# A nanobody against a Pseudomonadota GTP-binding protein

The target is a GTP-binding protein from Pseudomonadota, possibly a single domain of it.

Target sequence: MESVFIAGSITIKSLPSLFVEKLDSLIAANLAVVIGDANGVDRAVQSILDDRGAANVTVFCSGKVPRNNLGNWPVKEIYSTAEPGTKAFFTAKDMAMAETAELGLMLWDAKSTGTLSNVIELTRRGKKTVVFVNKMDAFTIIRGVQDLQNLLKVMSDGALDQAEKKIGLSAALRKLTQQQAGFSF

Starting nanobody, numbered sequentially along the chain: DVQLVESGGGLVHPGGSLRLSCAASGRSLSPYAMGWFRQAPGKDREFVAAIGARDGSTYYADSVQGRFTISRDNDKNSVYLQMNSLKPEDTAVYYCAAELLEVDLPNPSSYDYWGRGTQVTVSS

Backbone model:
Amino acid sequence: MESVFIAGSITIKSLPSLFVEKLDSLIAANLAVVIGDANGVDRAVQSILDDRGAANVTVFCSGKVPRNNLGNWPVKEIYSTAEPGTKAFFTAKDMAMAETAELGLMLWDAKSTGTLSNVIELTRRGKKTVVFVNKMDAFTIIRGVQDLQNLLKVMSDGALDQAEKKIGLSAALRKLTQQQAGFSF
Amino acid sequence: DVQLVESGGGLVHPGGSLRLSCAASGRSLSPYAMGWFRQAPGKDREFVAAIGARDGSTYYADSVQGRFTISRDNDKNSVYLQMNSLKPEDTAVYYCAAELLEVDLPNPSSYDYWGRGTQVTVSS
């Protein structure tokens, strides 16, 4: 079954019309949706999915109770050995979604490190990610490290510094580059 | 997963016609944008034609505009390429491809599934 990991920046509360059109297309196709329980894009997407009567949705949450489940869809509970409430605890949920889905659809504010981490992880797994960059009002396709490097060009210096601090962006890119070189051969 | 199998290739004289078929199995093609690409020996894979999933809009490379027609039949889970007024430069292996989340129809990187190809040879 084709399954799509949908995620995005918690700062984005309103979905662009082009992104909603893409959601309508995947709903009409009855694709399996894998989505988190966060505010921002997760909640906004859940609202559209609920309004459209989408049934093929699974909400992933850390622990037993999702923060948001607007359509009362099945819940996948993700448990981590990390301390509840920590970054590592929530990262387990994102890793599970990236493993489950066959491709990604992301709405990104060009700053959020959580969304960027999801794109990096899908790329590491050899999975296509379609990223809508909110300030560019446009989709781009990420399949490998070169695409990801081009995507990073939309980030401000401040956003890049923050990504380096929060997710070790340089080390992640080096690791991905080494892996992609191996796949090419 | 979607499995795509092309057929209908062969040898034809210049000015002739061929109809390529692409049959899909595993899943319905209805949510996919579909494309035809071709590759001649020693060349990069080249966009030929595409048809959108939602509105059935068609797109063609300049080199085939007016000669080739892409169509789809979702009931038969198939996509077709009617090739008329064939020229020696149309000689290539033709590939069918499917794209979920339709983003950039001429770009082969957008496509998720590819057939094995069928040979078309236009020769005297």

The structures, and each verdict on whether a change strengthens, weakens or preserves binding, come from computation rather than measurement.

## CDR1 and the target's N-terminus

We begin with Y32R/Y113D. The binder's Tyr32, in CDR1, and Tyr113, in CDR3, both hydrogen-bond to the target's Glu2, and Tyr113 also rests against it. Predicted affinity increases, and this variant becomes the current lead.

Arg32 now forms a salt bridge with Glu2, while Asp113 has no lasting contact with the target. A positive charge facing an acidic residue is a plausible explanation, though this round cannot separate the two substitutions.

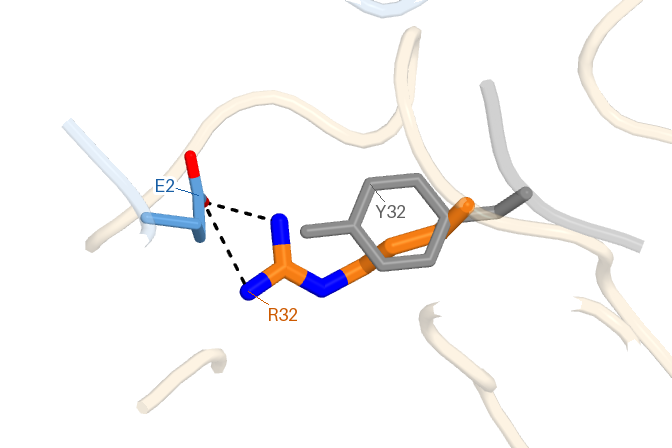
Y32R beside the target's Glu2, with the old side chain in gray, the new one in orange and the target in blue. Each close-up shows one of several predicted models, with close polar atoms joined by dashes; only those that persist from model to model count as bonds in the text.

Round two is R32K/V103Y. Arg32 holds that salt bridge, and Val103, in CDR3, lies against Val130 and Ile141 on the target's strands. By the model, this variant is much less likely to bind.

No reliable pose emerges. Lysine keeps the charge with less reach, and tyrosine may be too bulky for valine's place, so either could be responsible.

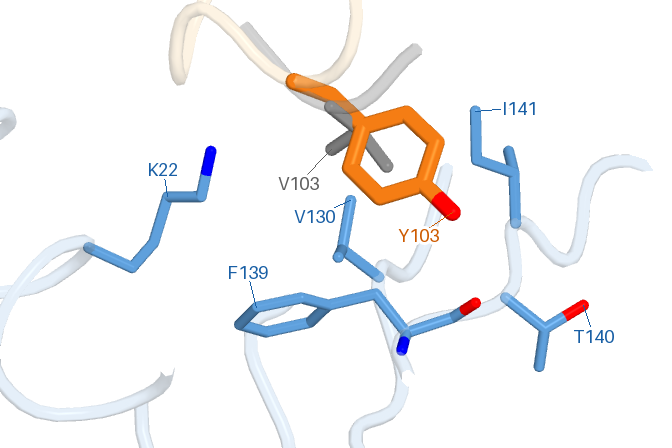
V103Y with the target's Lys22, Val130, Phe139, Thr140 and Ile141.

Round three tries R32Y alone, taking away the arginine paired with the target's Glu2 while keeping Asp113. Predicted affinity decreases.

Tyr32 touches Glu2 and hydrogen-bonds to it, but the salt bridge is gone. Here the effect of position 32 is isolated, and we can infer that Glu2 is better served by arginine's charge than by a neutral hydroxyl.

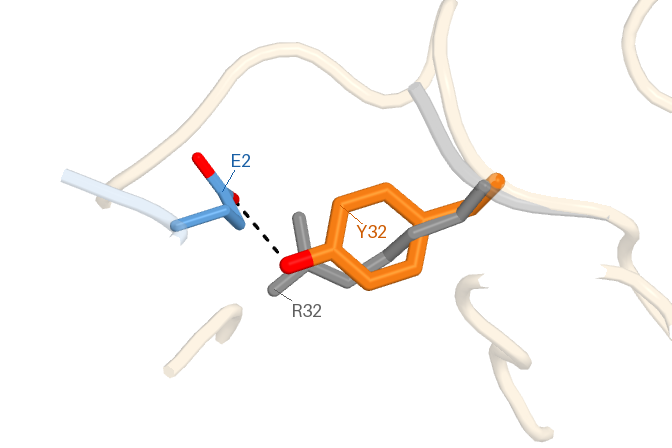
R32Y beside the target's Glu2.

Next comes P31L/R32Y, again replacing the salt-bridging Arg32. Its CDR1 neighbor Pro31 only grazes the target's Glu2, Ala29 and Leu31. The pair is predicted to be severely damaging.

The new leucine meets the target's Ala29, and Tyr32 hydrogen-bonds to Glu2 as before. The drop exceeds that of R32Y alone, so losing proline appears to add a cost, perhaps because its ring shapes the loop.

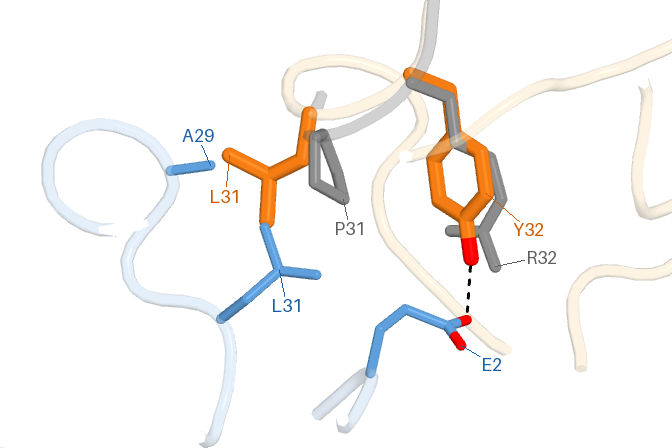
P31L/R32Y with the target's Glu2, Ala29 and Leu31.

## CDR3 and the target's hydrophobic strands

In round five, V103L lengthens the CDR3 side chain that sits on the target's Val130 and Ile141. The result is less likely to bind, by the model.

Leucine keeps both contacts and reaches the target's Phe139 too, but the binder's Leu101 loses a backbone hydrogen bond to the target's Lys22. The larger side chain may nudge the loop out of place. Notice that touching more of the target need not help.

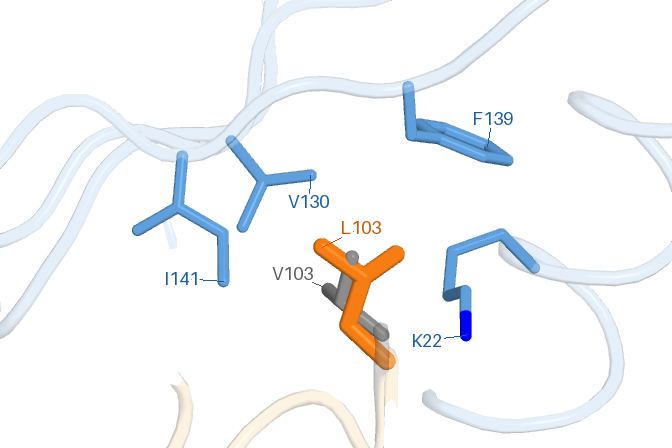
V103L among the target's Lys22, Val130, Phe139 and Ile141.

Round six combines R54F/V103I. Arg54, in CDR2, leans on Ser25 and Ala28 of a target helix and hydrogen-bonds to Ser25, while Val103 touches Val130 and Ile141. Predicted affinity decreases here as well.

Phe54 stays against the helix but cannot make the hydrogen bond. Ile103 adds contacts with the target's Lys22 and Phe139, and the binder's Ser110 loses a backbone hydrogen bond to the target's Arg143. Either lost polarity at 54 or added bulk at 103 could explain the result.

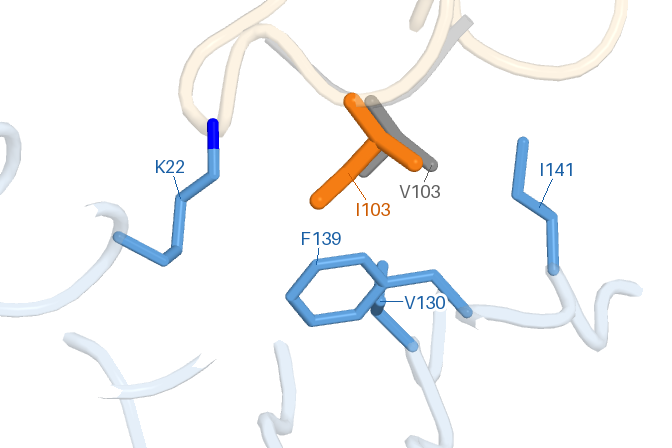
V103I among the target's Lys22, Val130, Phe139 and Ile141.

Further along CDR3, we try S110T. Ser110 makes backbone hydrogen bonds with the target's Lys128 and Arg143. The substitution is predicted to be tolerated, with essentially no change, so the current lead keeps its serine.

Threonine retains the bond to Arg143, gives up the one to Lys128 and touches the target's Ile141. Its extra methyl group seems to fit, with gains and losses roughly canceling.

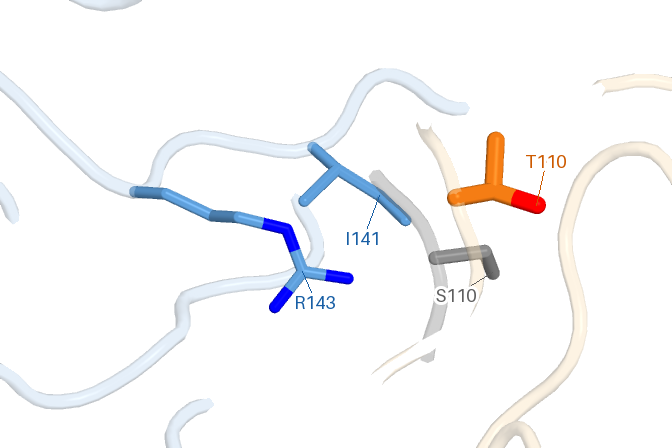
S110T with the target's Ile141 and Arg143.

Round eight is L100I. This CDR3 leucine contacts the target's Glu2, Leu31 and Leu103, and has a backbone hydrogen bond with Lys128. The substitution is predicted to be advantageous, and it joins Y32R/Y113D in the current lead.

Ile100 keeps those contacts except for Leu31. The binder's Pro31 now settles against the target's Met1 and Leu31, and Val103 reaches Phe139, although backbone hydrogen bonds from Leu101 to the target's Lys22 and from Ser110 to its Lys128 disappear. Isoleucine branches closer to the backbone, which may let both loops seat better, but the contacts alone do not settle the reason.

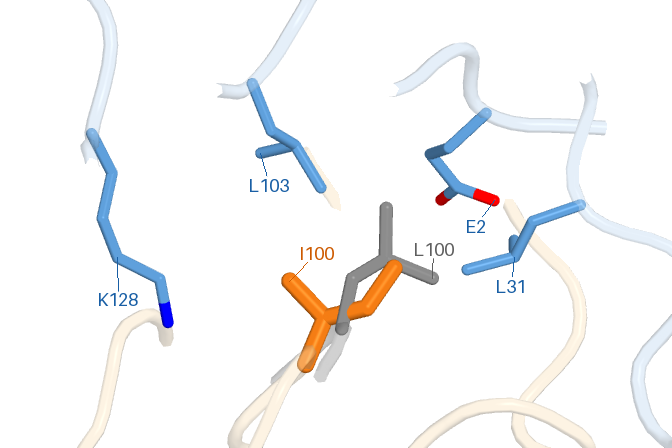
L100I with the target's Glu2, Leu31, Leu103 and Lys128.

Now consider R54F/V103K. In the current lead, Arg54 rests on the target's Ser25 and Ala28, and Val103 on its Val130, Phe139 and Ile141. Predicted affinity decreases sharply.

Phe54 preserves the helix contacts, whereas Lys103 touches only Phe139. A charge is probably unwelcome on this hydrophobic patch. R54F accompanied a smaller loss in round six, which points toward the lysine, though that comparison involved an earlier lead.

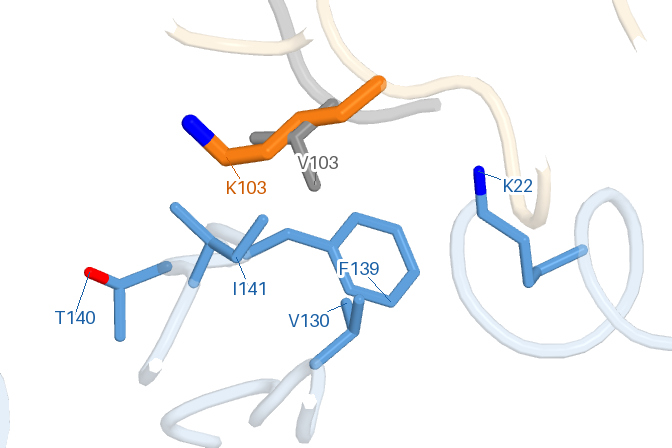
V103K with the target's Lys22, Val130, Phe139, Thr140 and Ile141.

## Where CDR1 and CDR3 share the surface

Round ten makes the single substitution P31Y. The binder's Pro31 currently lies against the target's Met1 and Leu31. The model finds this variant far less likely to bind.

Tyrosine instead meets Ala28 and Ala29 on the target's helix. The effects spread to CDR3, where Ile100 leaves the target's Leu103 and Ser110 loses its bond to Arg143. The binder's Arg27 also loses a salt bridge with the target's Glu102. Replacing the compact ring seems to shift how the whole nanobody sits.

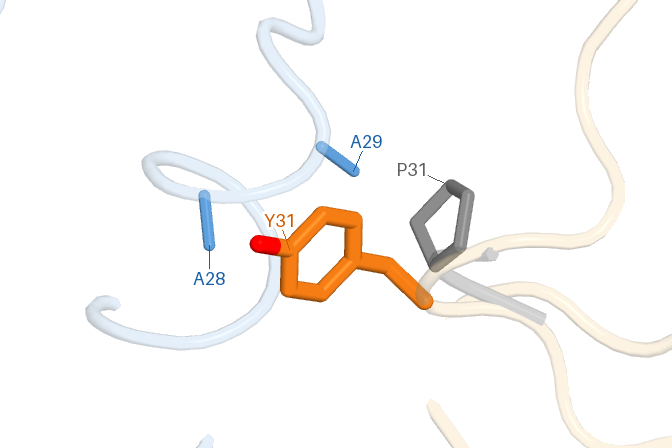
P31Y with the target's Ala28 and Ala29, the old binder laid onto the new pose.

With R27T/L101I, both loops change. Arg27, in CDR1, forms salt bridges with the target's Glu2 and Glu102, and Leu101, in CDR3, sits on the target's Leu103 and Val130. The combination is predicted to be highly damaging.

Thr27 hardly reaches Glu2, and both salt bridges vanish. Ile101 keeps leucine's contacts and adds the target's Lys22 and Leu26, but Ile100 loses its bond to Lys128, and Pro31 leaves Met1 and Leu31. The missing charge is a reasonable suspect, although the altered branching at 101 may also matter.

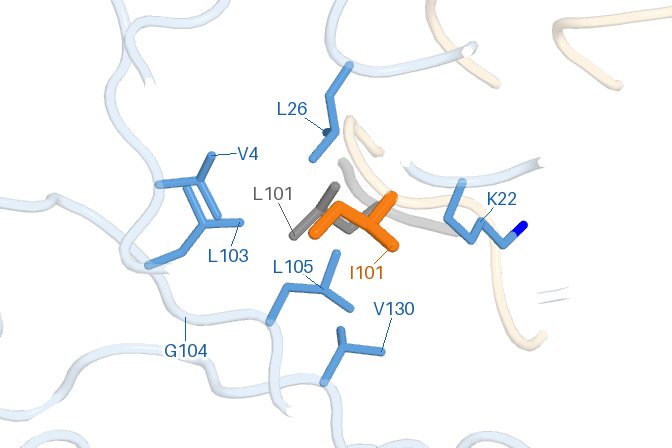
L101I with the target's Val4, Lys22, Leu26, Leu103, Gly104, Leu105 and Val130.

Round twelve turns to S110K/Y111N, replacing two CDR3 residues that each have a backbone hydrogen bond with the target's Arg143. Predicted affinity decreases steeply.

The model cannot place this variant with confidence. Lys110 would bring positive charge near the target's Arg143 and Lys128, and losing the ring of Tyr111 could unsettle the loop. We cannot tell which matters more.

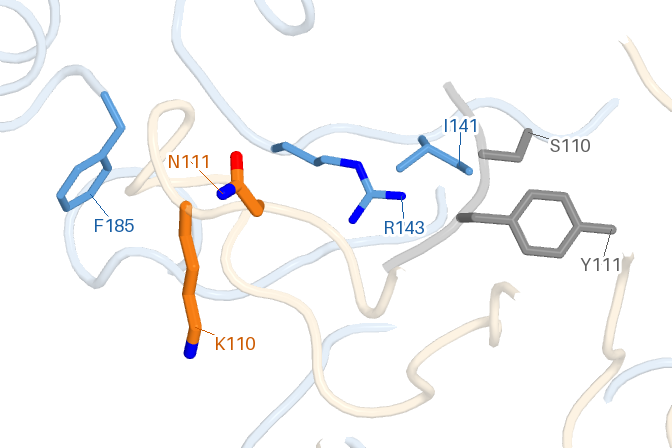
S110K/Y111N with the target's Ile141, Arg143 and Phe185, the variant laid onto the earlier design's pose.

Then we have L101D, at the CDR3 leucine resting on the target's Leu103 and Val130. By the model, binding becomes much less likely.

Again there is no dependable pose. Aspartate would remove a hydrophobic contact and press a charge against nonpolar side chains, where shedding its water is costly. That mismatch is the likely cause.

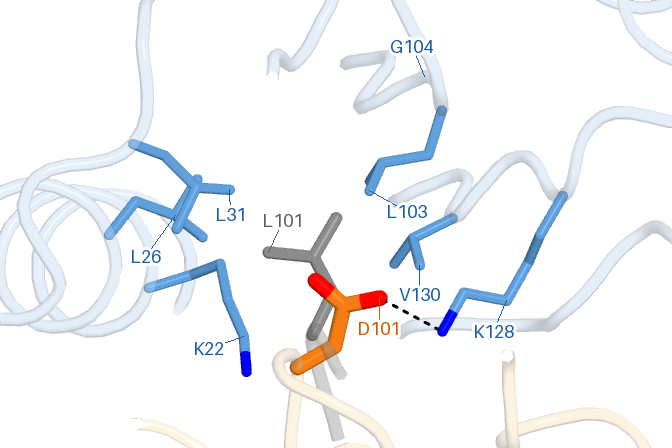
L101D with the target's Lys22, Leu26, Leu31, Leu103, Gly104, Lys128 and Val130.

Round fourteen is E99R/I100L, both in CDR3. Glu99 only brushes the target's Lys128 and Ile141, while Ile100 contacts its Glu2 and Leu103 and has a backbone hydrogen bond with Lys128. Together they are predicted to be very damaging.

No trustworthy arrangement is found. Earlier leads docked with Leu100, so the reversion alone is unlikely to explain this. Arg99 may be repelled by the target's Lys128 or disturb the loop's shape, but it is not tested separately.

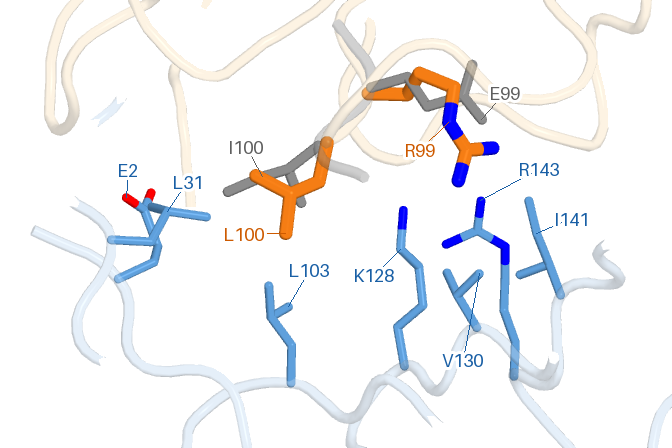
E99R/I100L with the target's Glu2, Leu31, Leu103, Lys128, Val130, Ile141 and Arg143, the variant laid onto the earlier design's pose.

In round fifteen, P31S puts a small polar residue where the binder's proline meets the target's Met1 and Leu31. Predicted affinity decreases substantially.

Serine touches the target's Ala29 instead. Ile100 loses its hold on Leu103 and Lys128, and Ser110 its bond to Arg143. Since serine, leucine and tyrosine all accompany large predicted losses here, bulk alone is not the explanation. Proline's rigidity and particular fit probably help position the interface.

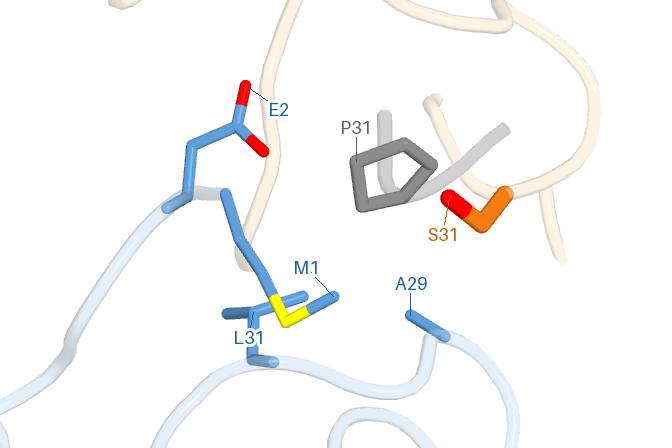
P31S with the target's Met1, Glu2, Ala29 and Leu31.

## What this target wants from a binder

The best design overall comes from round eight and carries Y32R/L100I/Y113D. Its interface is modelled with confidence, and it is predicted to bind far better than the starting nanobody.

Final sequence: DVQLVESGGGLVHPGGSLRLSCAASGRSLSPRAMGWFRQAPGKDREFVAAIGARDGSTYYADSVQGRFTISRDNDKNSVYLQMNSLKPEDTAVYYCAAEILEVDLPNPSSYDDWGRGTQVTVSS

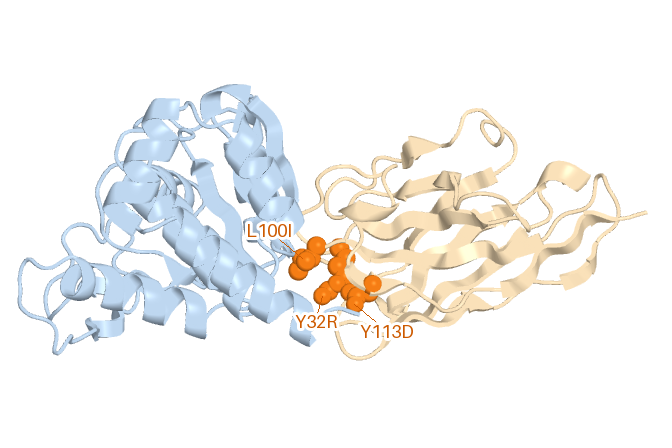
The whole final complex, with the target in pale blue, the binder in pale orange and the side chains that differ from the start as orange spheres.

In CDR1, the predictions favor positive charge facing the target's Glu2 and Glu102, supplied by Arg32 and Arg27, with the clearer evidence for Arg32. They also favor proline at 31, against the target's Met1 and Leu31. In CDR2, Arg54 rests on the target's helix, though its own contribution is never isolated.

In CDR3, they favor aliphatic side chains of particular shapes: Ile100, Leu101 and Val103, which together cover the target's Leu103, Val130, Phe139 and Ile141. The binder's Glu102 makes a backbone hydrogen bond with the target's Lys22, and residues 109 to 111 do the same with Arg143, with serine or threonine acceptable at 110. Asp112 forms salt bridges with the target's Lys128 and Arg143.

The predictions argue against replacing Pro31, removing the CDR1 arginines, putting charge on the hydrophobic strands or enlarging Val103. More tentatively, they discourage new positive charge near the target's Lys128 and Arg143.